Mutating a minibinder against an AsnC-type protein

The starting design was an 86-residue minibinder that laid its fourth strand alongside a strand of its target, an HTH asnC-type domain-containing protein from Flavobacteriaceae. All structures and outcomes here are a model's predictions, plausible but untested by experiment.

Target: MIMVKDDLDWKILELLQENARLPFAHIGRVVGLSPSAVAERVQRLEDTEVITGYTTQVNPAKLGWSLSAFIMMSVNRINFQSFTDALDADAYPEMVECTRVTGKDCLIMKFHVKDSKHLEEVINRLAQHGDPTTLLILNELMKNGAIGRCSH

Starting binder: SKALEIFIEKMKKYLSLESLEQKGNTYVVKFKDENGNLFIFEFREENGILTLQSVIIKTPGKLPDSFQEILKIAHDSATEFAKKLQ

Predicted complex (target, then binder):
């Protein structure tokens, strides 16, 4: 079921994904709507959870988080419960992404840490729940690509 | 190459060499510690310069006490990636 009604909703979504701080008056001038009409459409997109939130992108290295890693982990059913309990207890403030996937390594996580000593500490904490595989991040070639219209 | 040989000899102080594979100018060196942890380094060598392309660490057990020394050896042996391991 598609909660986006028309081309104007799509144009608003495109503009907000490029810059969520655009004033509704600016968006209205681009799409041919009054600011109040833009506001009504944005509220509906929020109420229907097409728009799930807004956030600020931050460069972790500028804040002293100079090392980043993806960590994949194989976790059995019993250890998965202990891992989710640890997440609920905020035991991994270094973690910025956690995705459960199919396959042998069923968790893919992204971490920002200060240095290799901090990375060692994170790996040791994770090892209590499973068998971590750590891939050091050299750079990121793309982040937060826009989500476009799905055909059909 | 001499840079890769120096890297391997330094690592042998802490880890057991499991394999060395070469495809063109790319080398994949795999080490194992006494706890069964696996350290996989990928290097590219051009004109005598060794560039670290990948570090993969598989840890079924406790990390070795020498973990920081191992990462320092990788740092000192490679040009591009080493700045991120400080």
């Amino acid at each position: 079921m598609i909660m986006v009604k028309d081309d104007l909703d799509w144009k608003i979504l495109e503009l907000l994904q490029e810059n969520a701080r655009l004033p509704f008056a600016h968006i209205g001038r681009v799409v041919g709507l009054s600011p109040s009409a833009v506001a009504e459409r944005v509220q509906r997109l929020e109420d229907t959870e097409v728009i799930t939130g807004y956030t600020t992108q931050v460069n972790p290295a500028k804040l002293g988080w100079s090392l980043s890693a993806f960590i994949m982990m194989s976790v059995n059913r019993i250890n998965f419960q202990s891992f989710t309990d640890a997440l609920d207890a905020d035991a991994y403030p270094e973690m910025v992404e956690c995705t459960r996937v199919t396959g042998k390594d069923c968790l893919i996580m992204k971490f920002h840490v200060k240095d290799s000593k901090h990375l060692e500490e994170v790996i040791n904490r994770l090892a209590q729940h499973g068998d971590p595989t750590t891939l050091l991040i050299l750079n990121e070639l793309m982040k937060n690509g826009a989500i476009g219209r799905c055909s059909h | 190459s001499k840079a890769l040989e120096i890297f391997i000899e330094k690592m042998k102080k802490y880890l057991s060499l499991e394999s060395l594979e070469q495809k063109g100018n790319t080398y994949v060196v795999k080490f194992k510690d006494e706890n069964g942890n696996l350290f996989i380094f990928e290097f590219r060598e051009e004109n005598g310069i060794l560039t670290l392309q990948s570090v993969i660490i598989k840890t079924p057990g406790k990390l070795p006490d020498s973990f920081q020394e191992i990462l320092k050896i990788a740092h000192d042996s490679a040009t591009e990636f080493a700045k991120k391991l400080q």

Binder residues Ile57 and Thr59 formed backbone hydrogen bonds with target residues Thr134 and Pro132, while Leu63, Phe67, Gln68 and Leu71 rested against a target helix. Below, residues numbered above 100 are the target's, and the rest are the binder's unless stated otherwise.

The first mutant, V55W/K84Y, changed a valine lying against Leu136 and a lysine hydrogen-bonded to the backbone of Leu138. Predicted binding was weaker, and no reliable pose emerged. The two aromatic rings may have crowded the interface.

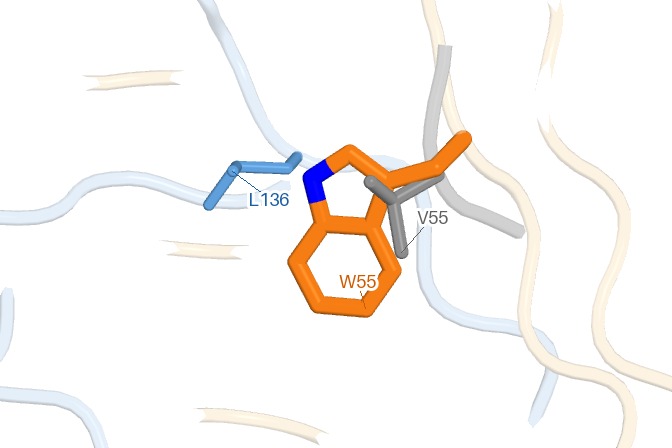
V55W beside target Leu136, with the old side chain gray, the new one orange and target residues blue. Dashes in these pictures mark polar contacts in a single prediction; some don't hold up in repeat predictions, and the text doesn't count them.

F67L/K84T replaced the same lysine and the ring resting on Glu120. It underperformed the start in silico and could not be placed with confidence, perhaps because the shorter side chains fell short of their partners.

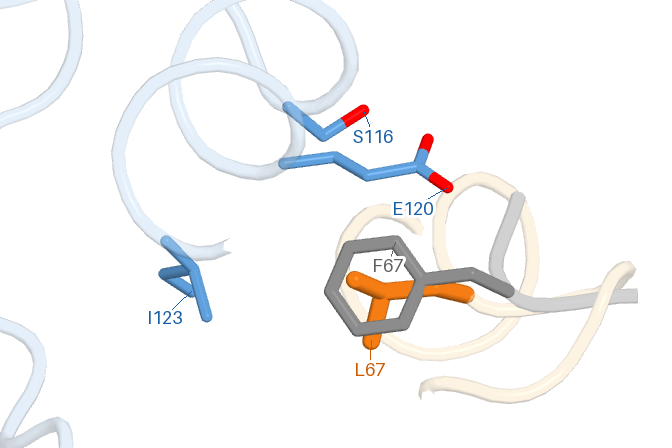
F67L near target Ser116, Glu120 and Ile123.

In V55I/L63T/L71M, the old valine had touched Leu136, Leu63 had touched Glu120 and Ile123, and Leu71 had touched Ser116. Predicted affinity was higher, making this the best design so far. Thr63 kept the leucine's contacts and added hydrogen bonds to Glu120 and Asn124, Ile55 gained a backbone hydrogen bond with Leu136, and Met71 stayed against Ser116. A small hydroxyl-bearing residue plausibly suited this partly polar helix face, although no mutation was tested alone.

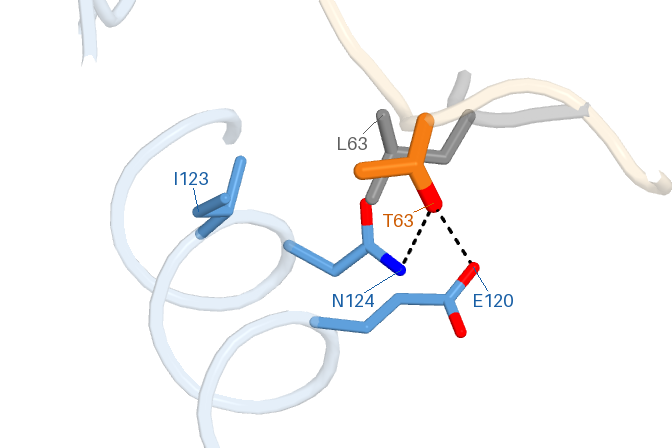
L63T beside target Glu120, Ile123 and Asn124.

Built on that design, N47D/S54G/Q68R/K84D altered two residues without lasting contacts, along with Gln68, hydrogen-bonded to Ser116 and Glu120, and Lys84, bonded to Leu138. The set was expected to hurt. Those bonds vanished, and Arg68 lay close to Lys117, suggesting that repulsion between positive charges added to the loss.

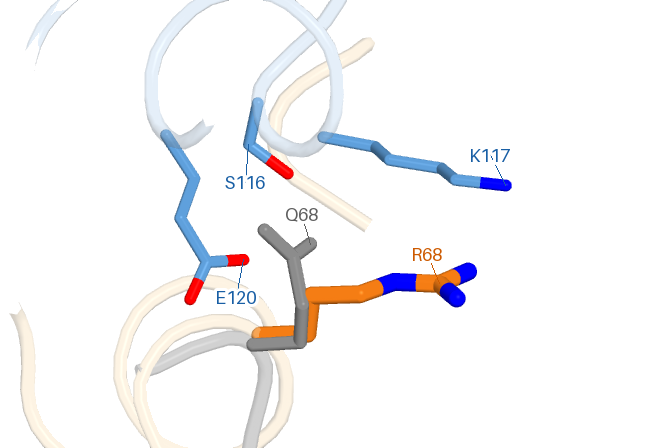
Q68R among target Ser116, Lys117 and Glu120.

L52F/I56P/F81L changed two strand residues that only grazed the target, plus Phe81, which leaned on Leu136 and Leu138. Predicted binding was far weaker, with no dependable pose. Proline lacks a backbone amide hydrogen and may have distorted the pairing strand.

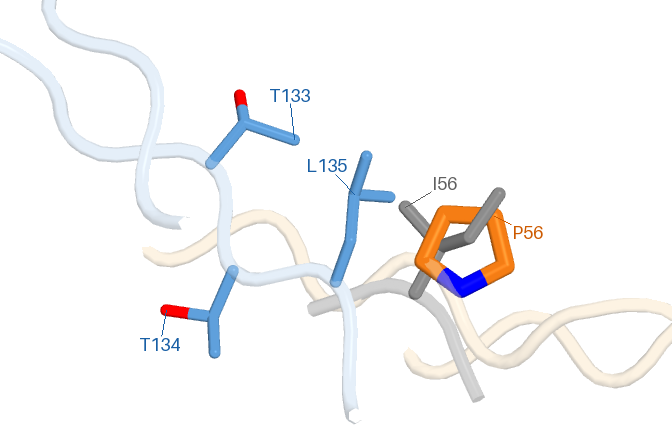
I56P opposite target Thr133, Thr134 and Leu135.

P60S/T63R/F67L replaced a proline brushing Asp131, the threonine bonded to Glu120 and Asn124, and the ring now covering Glu120 and Ile123. It was predicted to destabilize the complex greatly, and its placement was uncertain. Arginine was probably too long to reproduce the threonine's bonds, and leucine may have covered the helix less well.

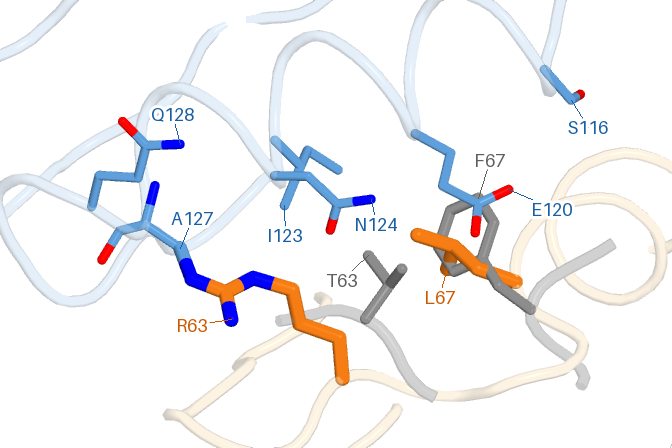
T63R and F67L near target Ser116, Glu120, Ile123 and Asn124.

Next, I57M/M71A changed the isoleucine paired with Thr134 and the methionine against Ser116. Predicted affinity was lower. Met57 preserved the pairing and reached Leu136, but Ala71 scarcely met Ser116, and Thr63 and Gln68 each lost some hydrogen bonding. Bulk at position 71 may have helped to seat these neighbors.

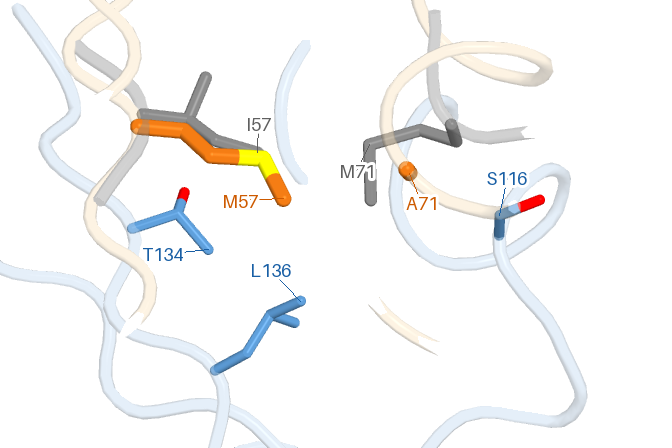
I57M and M71A with target Ser116, Thr134 and Leu136.

P60A/F67I exchanged the proline near Asp131 and the phenylalanine over Glu120 and Ile123. The mutant underperformed badly in silico, yielding no trustworthy arrangement. Isoleucine, which branches close to the backbone, was probably a poor substitute for a flat ring in a helix.

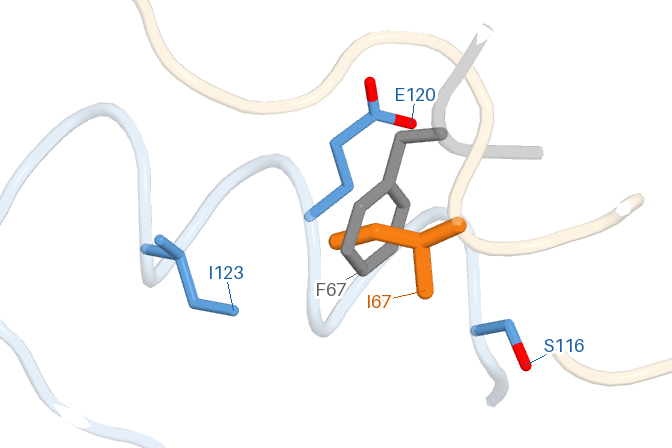
F67I facing target Ser116, Glu120 and Ile123.

Q53E/S54G/F81Y/L85F involved two strand residues with little or no contact, Phe81 on Leu136 and Leu138, and Leu85 on the target's Leu67. Predicted binding was about the same, and the mutations were not kept. Neither Tyr81 nor Phe85 held a lasting contact, which suggested that this end of the binder's helix contributed little.

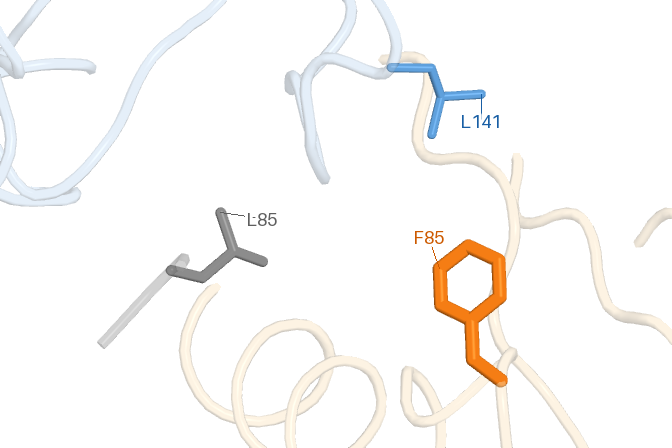
L85F near target Leu141, with the old binder laid onto the new pose.

K58H/P64N/Q68I/K84H replaced Lys58, which lay on Thr133, Pro64, which skimmed Glu120, and the hydrogen-bonding Gln68 and Lys84. Predicted affinity was much lower, and the binder's position was unresolved. Isoleucine cannot make glutamine's side-chain bonds to Ser116 and Glu120, one possible cause among several.

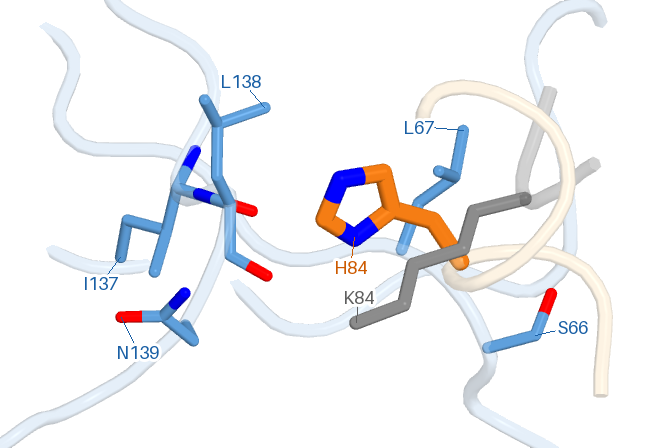
K84H near target Leu67, Ile137 and Leu138, with the mutant laid onto the earlier design's pose.

K58Y/F67E again changed the lysine on Thr133, now with the ring on Glu120 and Ile123. The pair was expected to hurt severely. No credible pose was found, but a glutamate facing Glu120 would likely trade nonpolar packing for charge repulsion.

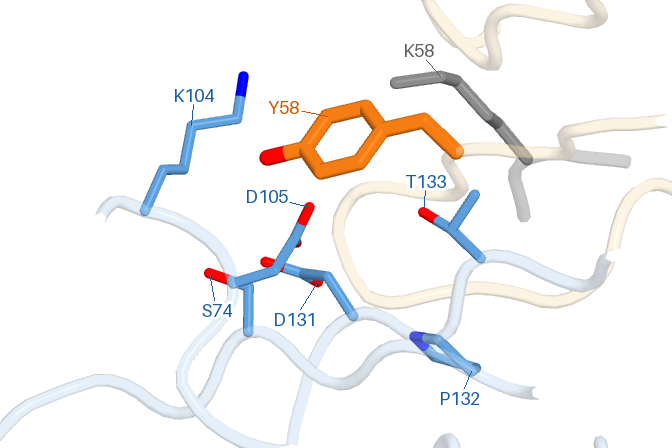
K58Y near target Asp131, Pro132 and Thr133.

In Q53E/T59V, the glutamine had lightly touched Leu138 and the threonine had paired with Pro132. Predicted affinity was essentially unchanged, so the best design so far stood. Val59 retained the backbone bond and met Ile123, implying that the threonine's hydroxyl was dispensable.

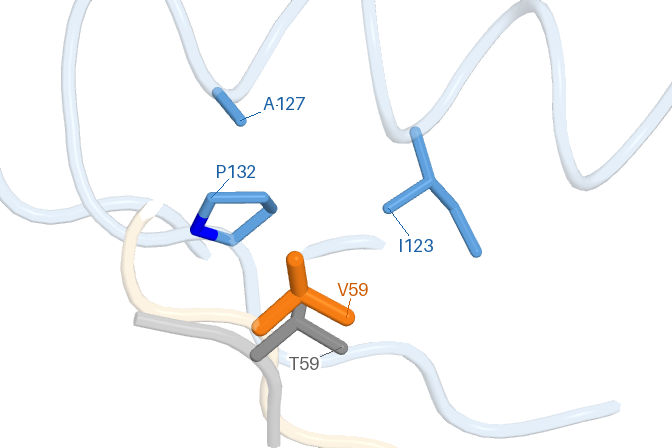
T59V among target Ile123, Ala127 and Pro132.

F67P/F81Y altered one ring on Glu120 and Ile123 and another on Leu136 and Leu138. Predicted binding became far weaker, without a reliable pose. Because Tyr81 had been tolerated in an earlier mutant, the likelier cause was proline, which removed a ring and could disturb the helix.

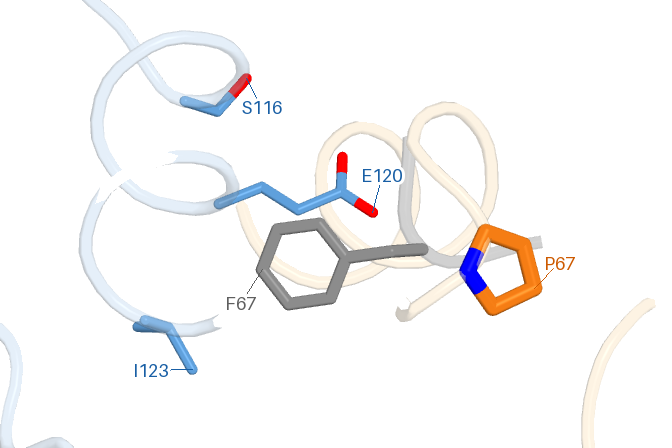
F67P beside target Ser116, Glu120 and Ile123.

T59N/L85N put asparagines in place of the threonine paired with Pro132 and the leucine touching the target's Leu67. This was predicted to destabilize the complex. Asn59 kept the backbone bond and pressed against Ile123 and Pro132, but Phe67 lost Ile123 and Asn85 found no steady partner. The polar amides may have suited these nonpolar surroundings poorly.

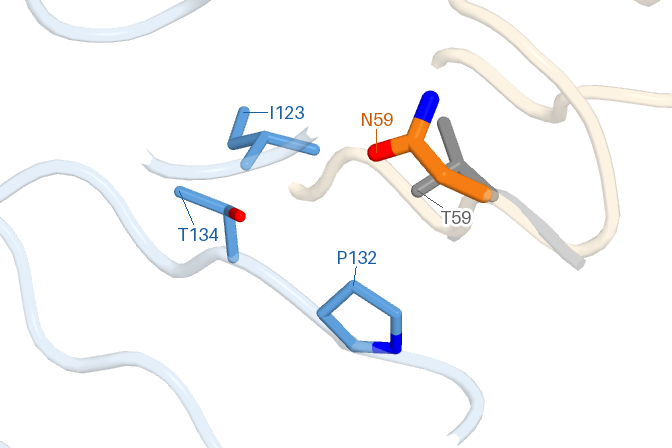
T59N with target Ile123, Pro132 and Thr134.

P60K/A78H changed the proline brushing Asp131 and an alanine with no lasting target contact. It outperformed the best design so far in silico and was carried forward. Lys60 still only grazed Asp131 and His78 held no contact, but Thr59 now nestled against Ile123 and Pro132. A more relaxed loop or attraction to Asp131 might have contributed, though the new side chains' own contacts did not explain the gain.

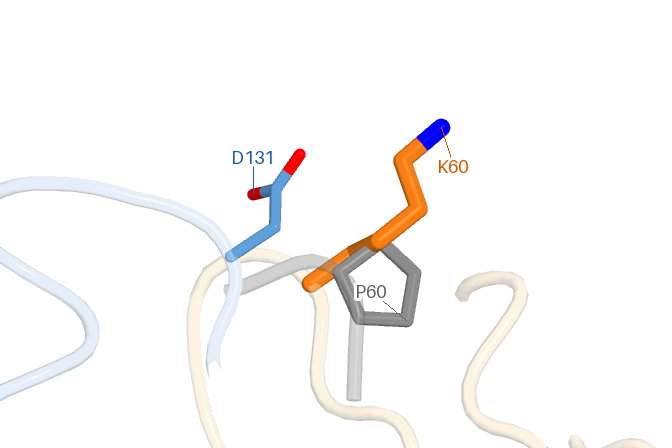
P60K near target Asp131.

On this background, I55M/F67Q/Q68V replaced the isoleucine paired with Leu136, the ring over Glu120 and Ile123, and the glutamine bonded to Ser116 and Glu120. Predicted affinity was far lower, and the pose was doubtful. Losing both the ring and the neighboring hydrogen bonds probably loosened the hold on the target helix.

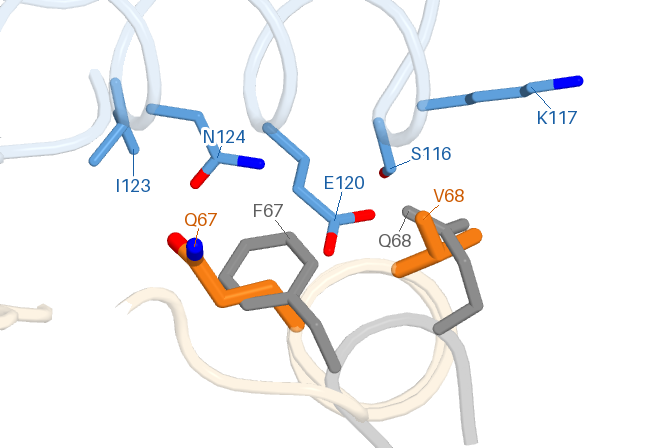
Q68V and F67Q facing target Ser116, Lys117, Glu120 and Ile123.

F67H/Q68T changed just those two helix contacts. It underperformed by a wide margin in silico. His67 met Glu120 but not Ile123, and Thr68 made only glancing contacts, without hydrogen bonds. Histidine seemed too small or polar, and threonine too short.

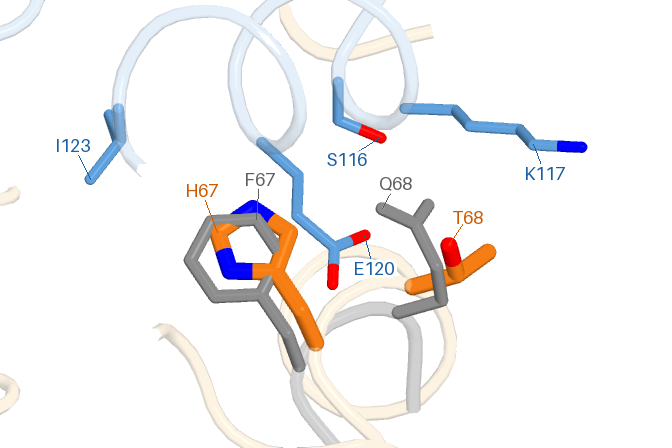
Q68T and F67H beside target Ser116, Lys117, Glu120 and Ile123.

In E9K/Q53T/S54G/H75L, only Gln53 had touched the target, lightly at Leu138. The combination was expected to help and became the best design so far. Thr53 and Gly54 skimmed Leu138, Leu75 brushed Ser116, and Lys9 had no steady partner. Such faint contacts left the improvement unexplained.

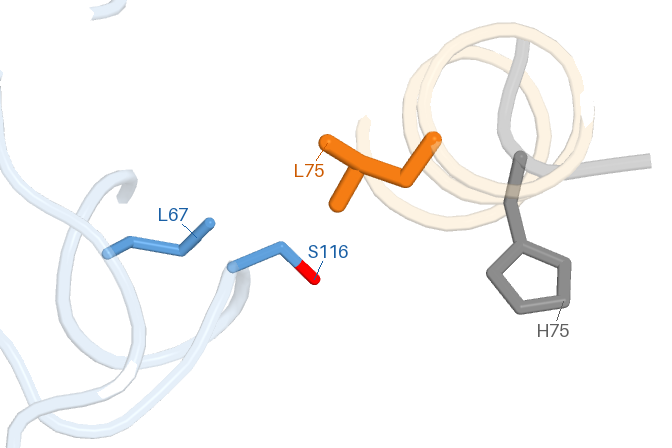
H75L near target Leu67 and Ser116.

From there, K60Y/F67Y/M71F changed the residues near Asp131, over Glu120 and Ile123, and against Ser116, respectively. Predicted binding was much weaker. Tyr60 lay against Asp131, and Phe71 reached the target's Leu67, Ser116, Leu119 and Leu136, yet Tyr67 lost Ile123. The added bulk or the hydroxyl at position 67 may have spoiled the fit despite the new contacts.

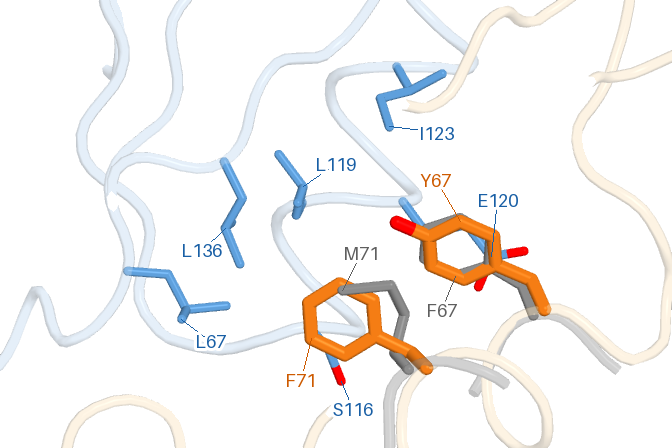
M71F and F67Y among target Leu67, Ser116, Leu119, Glu120, Ile123 and Leu136.

The best design overall carried E9K/Q53T/S54G/V55I/P60K/L63T/L71M/H75L/A78H. It far outperformed the start in silico, and its interface was predicted with confidence.

Final binder: SKALEIFIKKMKKYLSLESLEQKGNTYVVKFKDENGNLFIFEFREENGILTLTGIIIKTKGKTPDSFQEIMKIALDSHTEFAKKLQ

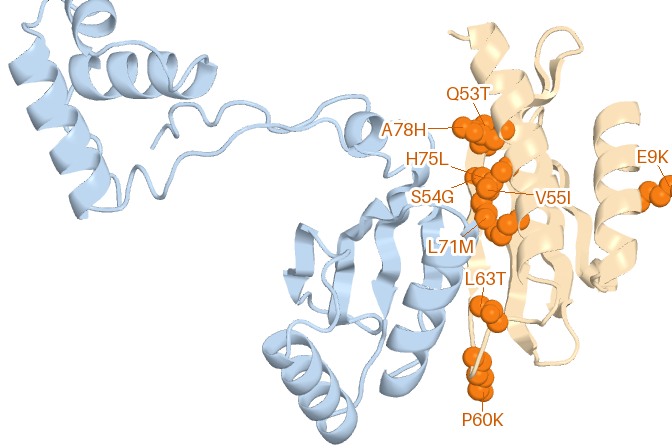
The final complex, with the target pale blue, the binder pale orange and side chains that differ from the start as orange spheres.

For this target, the predictions favored a binder that paired with its strand and covered the adjacent helix. Ile55, Ile57 and Thr59 supplied backbone bonds to Leu136, Thr134 and Pro132, with Ile56 and Lys58 packing alongside and either threonine or valine suiting position 59. Against the helix, the favored set was a small hydrogen-bonding threonine at 63, phenylalanine at 67 spanning Glu120 and Ile123, glutamine at 68 bonding to Ser116 and Glu120, and a flexible methionine at 71. Every mutant that replaced Phe67, Gln68 or the more peripheral Lys84 underperformed, although each carried other mutations too. The predictions also argued against proline in the pairing strand or contact helix, and against like charges facing Lys117 or Glu120.